A tryptophan in a loop marks one edge of this site on a luciferase domain-containing protein from Actinomadura. The rest is mostly helical, with leucines, valines and small residues bordered by charged side chains. Our ligand is a 65-residue minibinder. Every structure and effect here comes from computer prediction, and none has been checked by experiment.

Target: MADTAGENGGRLLEQVGSWPDVAVVRADCGLGSALAADGRQVLHLHGGDEAEFRLTRPVLERLGAALAGSGRVRVRPGGEWVAVRLDTDSDMALALSLTSVALKATTGTRAPSPCGALADVPG

Starting binder: SLSNKLKIQGLKTVVKQYDKVEPEDKPIPVALLAVFEEDLPDIFDKSPSEWEKIIKEKKKEYLSQ

Structure prediction before any mutation:
């Protein structure tokens, strides 16, 4: 049976894009789509099978070890964004929850740091 | 306020999605509760049955509004 993982990114954006006070926009990294609130991008979707969520440094200082310990959430040293594969219904449930966290965590923050698509590019 | 609206919306989302998360990954939504409820210290020291009680209480508090 064909894998439908590529469709899950679209389903995520369709669902969270319907939430109040947010907009689906082009990702400011230049790759794919994003969810923005008050001009701040909190979710990046570069393809259909993985999403990145801006949780901010303070949240990751508190929770990063717990998030990374599962193997489900990829946390980069020094970054503000986490990555989650969008493969299963459980992944989608986590993604919805992470979207809500990102919206809360970024309220009142300044311009974001680069997401993973740009942060890993060598010099 | 916007911050309180986002707190309520976020708690609703986390508790609604909790039952859909695989058991081995449930520490993740539990950790995410701490973003919204800063008076839940030592949540990682609690047992899974205590987590279920906390989730049930939050469902009652935020999903009955």
């Amino acid at each position: 049976m064909a894998d439908t993982a590529g469709e899950n990114g679209g389903r995520l954006l369709e669902q969270v894009g319907s939430w109040p006070d947010v907009a689906v926009v082009r990702a400011d990294c230049g790759l794919g789509s994003a969810l923005a609130a008050d001009g701040r991008q909190v979710l990046h979707l570069h393809g259909g099978d993985e999403a990145e969520f801006r949780l901010t440094r303070p949240v990751l200082e508190r929770l990063g070890a717990a998030l990374a310990g599962s193997g489900r959430v990829r946390v980069r040293p020094g970054g503000e964004w986490v990555a989650v594969r969008l493969d299963t219904d459980s992944d989608m449930a986590l993604a919805l929850s992470l979207t809500s966290v990102a919206l809360k965590a970024t309220t009142g923050t300044r311009a974001p740091s680069p997401c993973g698509a740009l942060a890993d590019v060598p010099g | 306020s916007l911050s309180n609206k986002l707190k309520i919306q976020g708690l609703k989302t986390v508790v609604k999605q909790y039952d859909k998360v695989e058991p081995e990954d449930k520490p993740i939504p539990v950790a995410l509760l701490a973003v919204f409820e800063e008076d839940l210290p030592d949540i990682f020291d609690k047992s899974p049955s205590e987590w279920e009680k906390i989730i049930k209480e939050k469902k009652k508090e935020y999903l009955s509004q």

The starting binder lays its first two helices across the site. Each mutant is built on, and compared with, the current lead, which begins as this design.

Q: What does K20G/L32I do?

A: It is predicted to bind much worse. Binder K20, in the first helix, only grazes target S90 and A93, and glycine makes no stable contact. In the second helix, isoleucine keeps target S97 and V101 but loses L98. Both residues are less suited to helices than those they replace, and either could be responsible.

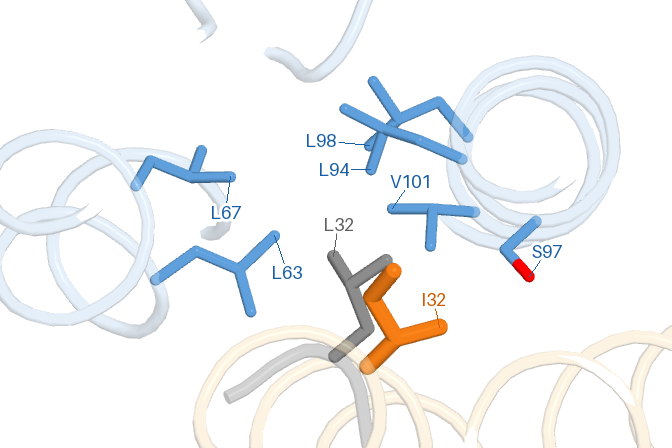
L32I near target S97, L98 and V101, with the old side chain gray, the new one orange and target residues blue. The close-ups each come from a single predicted structure, whose polar contacts are dashed; some don't hold up in repeat predictions, and the text doesn't count them.

Q: How does T13I fare?

A: Predicted affinity decreases. In the first helix, threonine packs against target L96 and S100 and hydrogen-bonds to S100. Isoleucine lies against target W19, L96 and S97, without that bond. Its extra bulk may fit poorly here.

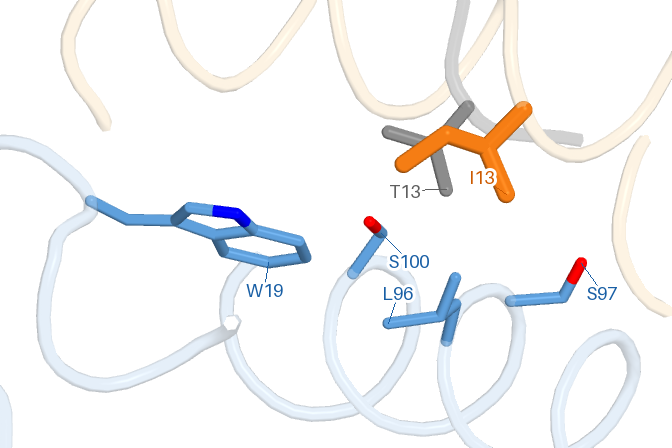
T13I beside target W19, L96, S97 and S100.

Q: What about D25S/F36G?

A: The pair is expected to hurt. Both mutations shrink side chains in the second helix. Serine gives up the aspartate's salt bridge and packing with target R72, while glycine vacates the phenylalanine's place on target S100, V101 and K104. Either loss could matter.

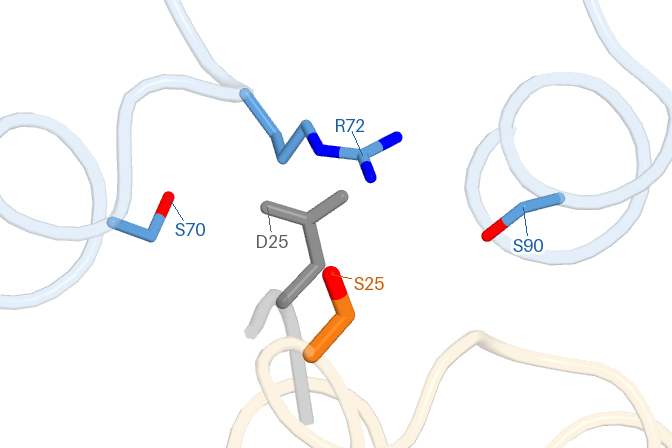
D25S near target S70, R72 and S90.

Q: Does S3E change anything?

A: Predicted binding stays about the same. This loop serine only brushes target K104, and glutamate forms no lasting contact. An opposite charge nearby does not guarantee a salt bridge.

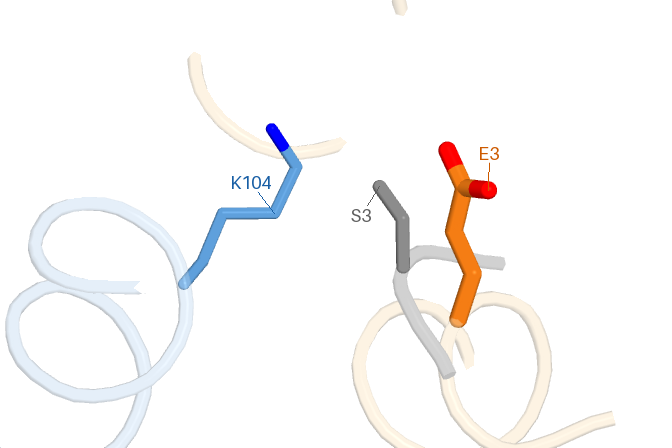
S3E near target K104.

Q: What happens with D25G?

A: Predicted affinity decreases sharply. The binder can no longer be placed reliably, so its new contacts are unknown. Glycine removes the side chain that met target R72 and may also loosen the second helix.

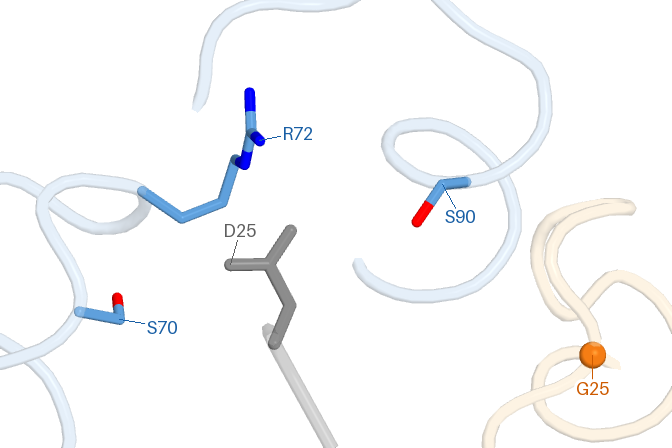
D25G laid onto the earlier pose, near target S70, R72 and S90.

Q: And K7A?

A: The modelled interaction is essentially unchanged. This first-helix lysine hardly reaches target K104, whereas alanine packs against it. An added contact need not improve the prediction.

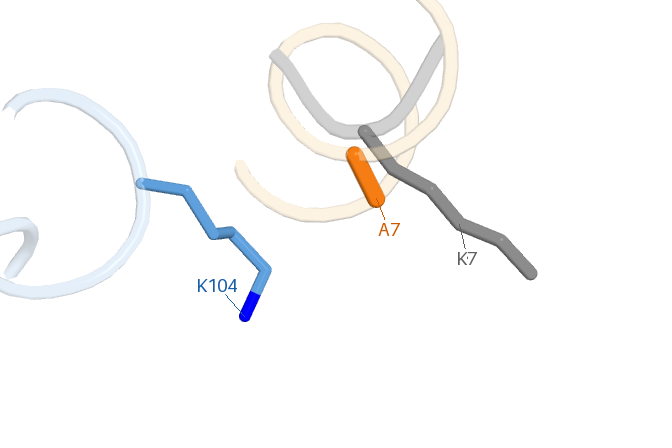
K7A beside target K104.

Q: What does the charge reversal K20E do?

A: It is computed to be strongly unfavorable. Glutamate loses the lysine's faint contacts with target S90 and A93, and binder Q17 and V21 lose packing on target L96 and L94. Target D89 lies nearby, so repulsion between acids is a plausible cause.

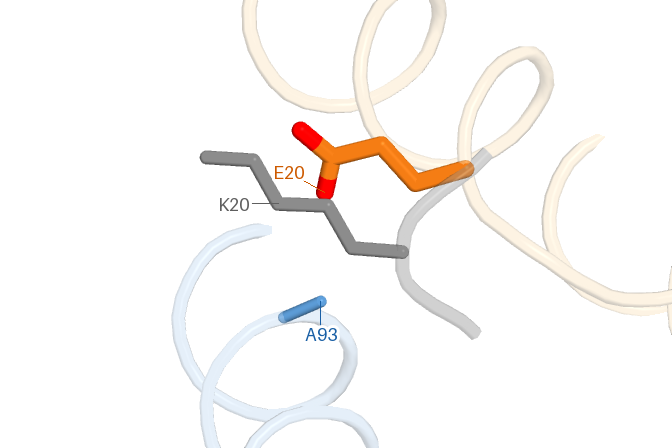
K20E near target A93.

Q: How does F36N/E38Q compare?

A: The modelled interaction gets much weaker. Asparagine keeps target V101 and makes a backbone hydrogen bond with K104, but loses the ring's packing on S100 and K104. Binder loop residue 38 trades a faint contact with target R62 for one with K104. Lost nonpolar surface may explain this, though the lost charge could contribute.

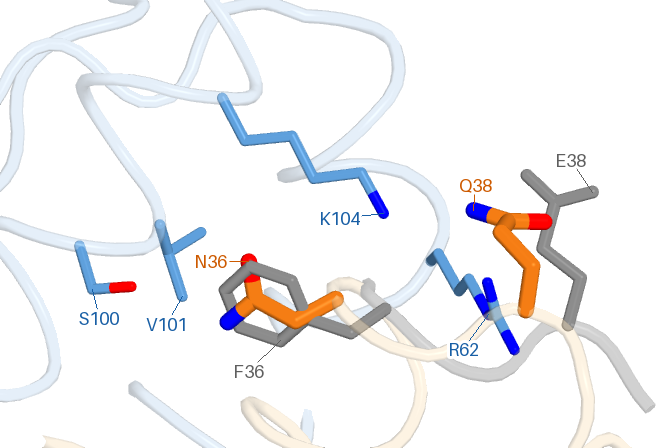
F36N/E38Q among target R62, S100, V101 and K104.

Q: What follows from G10A/A31L?

A: This mutant is predicted to bind far worse. Alanine in the first helix gains packing and a backbone hydrogen bond with target S100, which glycine scarcely reached. Leucine in the second packs against target L63, where alanine only skimmed L63 and A66. These gains do not explain the result; perhaps one position needs to stay small.

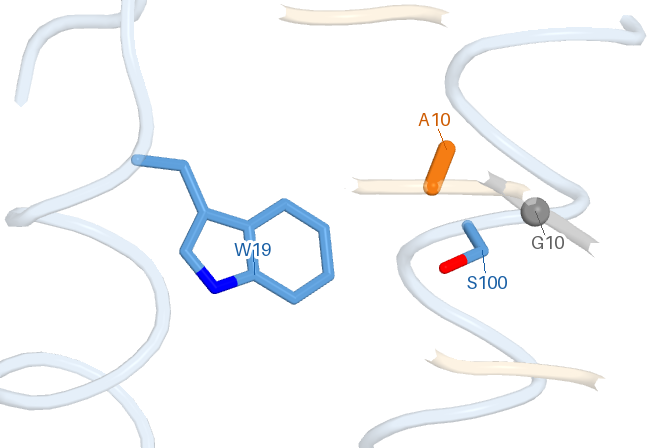
G10A beside target W19 and S100.

Q: What about D25E?

A: It is expected to hurt badly. The charge is the same, but the side chain is one carbon longer. The pose shifts, and the salt bridge with target R72 gives way to a backbone hydrogen bond with target S90, while binder E22 loses its own bond to S90. Charge alone seems insufficient here.

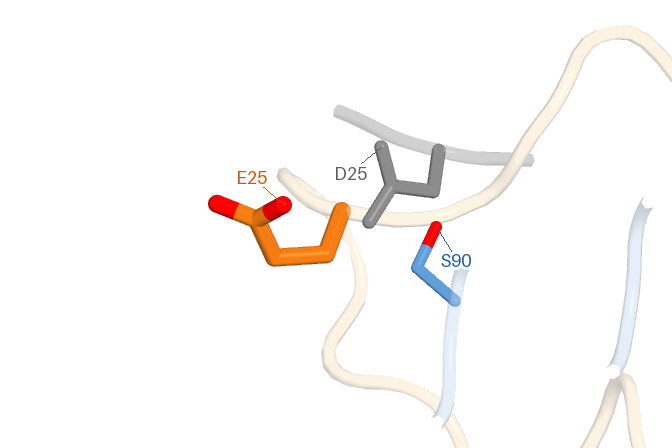
D25E near target S90, with the old binder laid onto the new pose.

Q: Where does T13E/V14A leave us?

A: The modelled interaction gets weaker. Glutamate rests on target W19 and L96 but leaves S100, and alanine drops the valine's contact with target S97. A charge beside nonpolar residues and thinner packing are both possible causes.

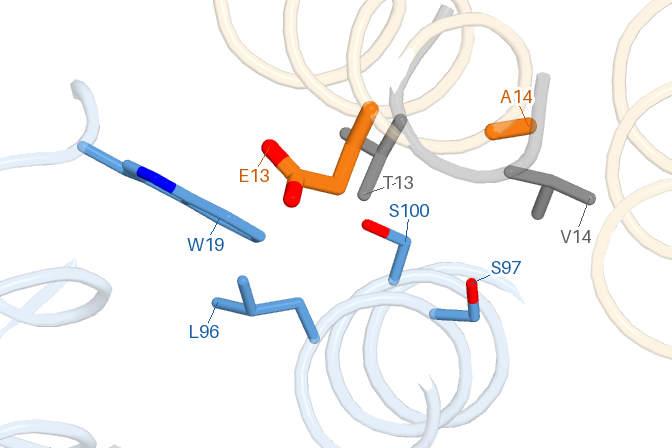
T13E/V14A near target W19, L96, S97 and S100.

Q: What comes of V21Y/D25G?

A: Predicted affinity decreases steeply, and no trustworthy pose emerges. Binder V21, in the loop between the first two helices, had packed on target L94, and D25 had paired with target R72. D25G alone has a similar effect, so we learn little about tyrosine.

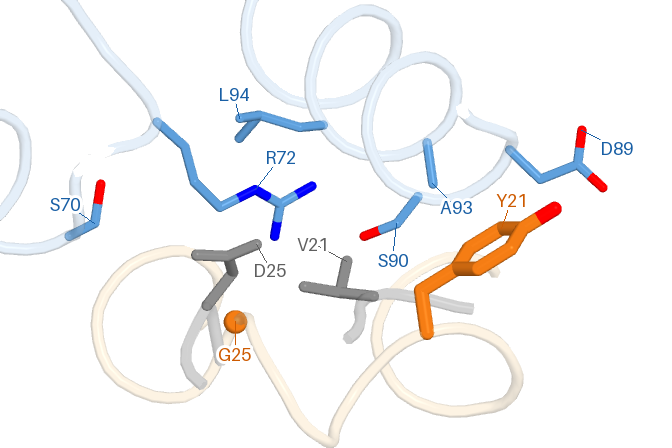
V21Y/D25G near target S70, R72, S90 and L94.

Q: How does D25L/F36L fare?

A: It is predicted to bind better and becomes the current lead. L25 gives up the salt bridge but packs against target S70 and R72, plausibly using the arginine's nonpolar stem. L36 keeps the phenylalanine's partners, target S100, V101 and K104. Neither mutation can take sole credit, but the model evidently does not require an acid at 25 or a ring at 36.

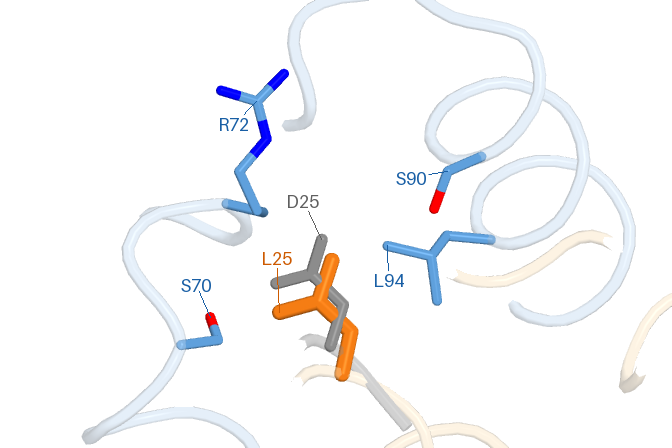
D25L beside target S70, R72, S90 and L94.

Q: What does E38D do on this background?

A: Predicted affinity increases, and the mutation is carried forward into the current lead. Binder E38 has by now formed a salt bridge and packing with target K104; aspartate keeps just the bridge. A shorter side chain may pair with less loss of flexibility, but contacts also rearrange elsewhere, leaving the cause uncertain.

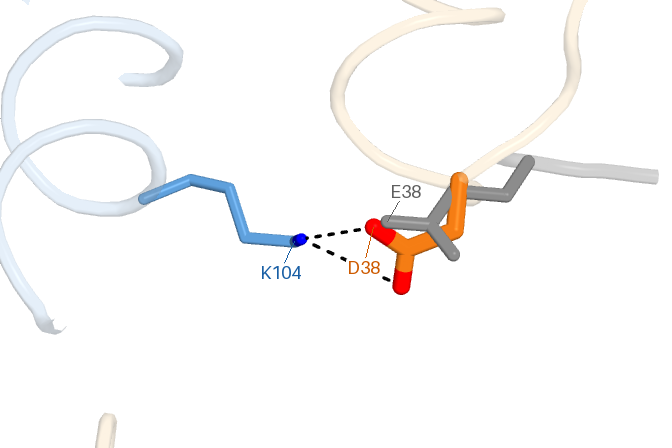
E38D beside target K104.

Q: And D38N?

A: Predicted binding is about level, so the lead keeps D38. A hydrogen bond to target K104 replaces the salt bridge. With both short side chains faring alike, length may matter more than charge.

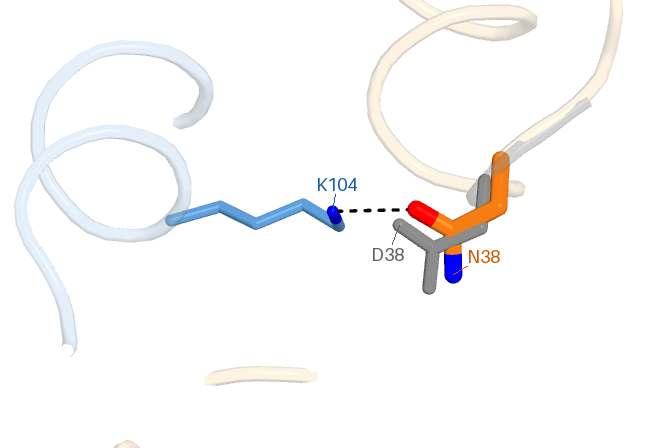
D38N beside target K104.

Q: What does T13I do in the current lead?

A: It is computed to be unfavorable. Threonine now packs on target W19 and L96; isoleucine adds S100, while binder L2 and S3 lose their holds on the target. T13 has no hydrogen bond to S100 here, so that bond cannot explain both T13I results. Excess bulk could.

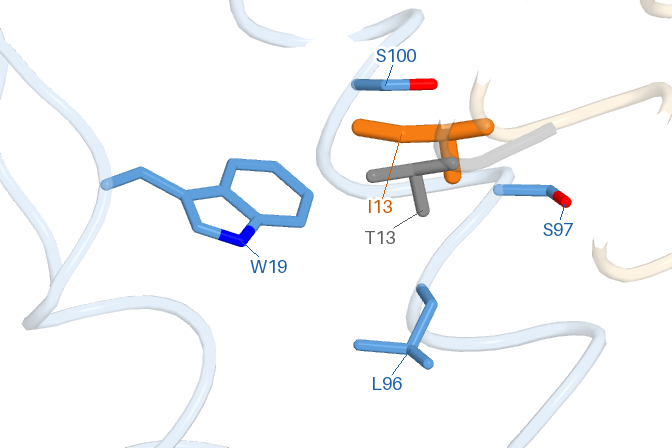
T13I among target W19, L96, S97 and S100.

Q: What about K20R?

A: The modelled interaction barely changes, and lysine stays. Arginine forms a salt bridge with target D89 and packs on A93, both of which lysine only grazes. Together with K20E, this suggests that positive charge suits the position even without a firm bridge.

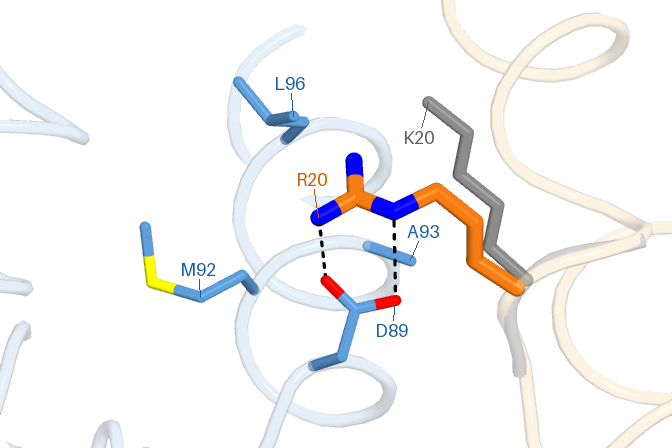
K20R near target D89, M92, A93 and L96.

Q: How does L2M compare?

A: It is predicted to bind worse. Both residues, in the binder's N-terminal loop, pack against target L103 and K104, so their partners do not explain the difference. Methionine's greater flexibility may be a cost.

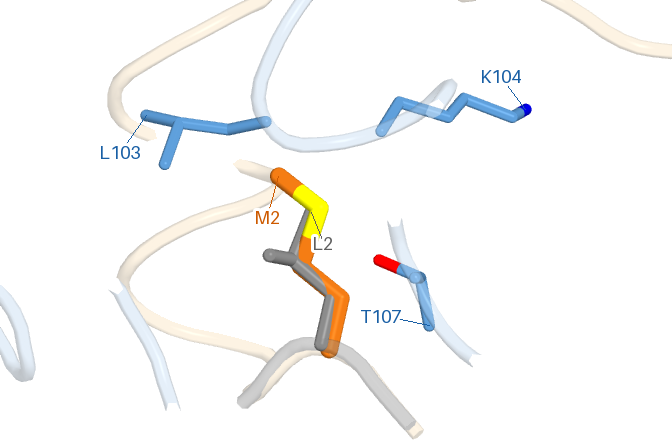
L2M near target L103, K104 and T107.

The best design overall carries D25L/F36L/E38D. It is predicted to bind far better than the start, with a confidently modelled interface.

Final binder: SLSNKLKIQGLKTVVKQYDKVEPELKPIPVALLAVLEDDLPDIFDKSPSEWEKIIKEKKKEYLSQ

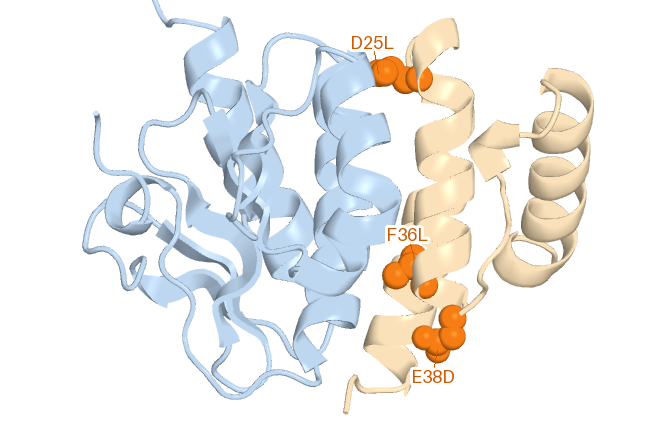
The final complex, with the target pale blue, the binder pale orange and side chains that differ from the start as orange spheres.

What does this target want? The predictions favor nonpolar packing along its helices: binder L32 and L36 over target S97, L98, S100, V101 and K104, binder L25 against target S70 and R72, and binder I28 and F44 around target L63, A66 and L67. Binder L6, Q9 and T13 cover target W19, with threonine preferred at 13, and leucine is preferred to methionine at 2. At the edges, the predictions favor lysine or arginine at binder position 20, near target D89, and aspartate or asparagine at 38, facing target K104.

They disfavor glycine or glutamate at 25, glutamate at 20 and isoleucine at 13. Glycine or asparagine at 36 and larger residues at 10 and 31 also look risky, although these appear only in double mutants.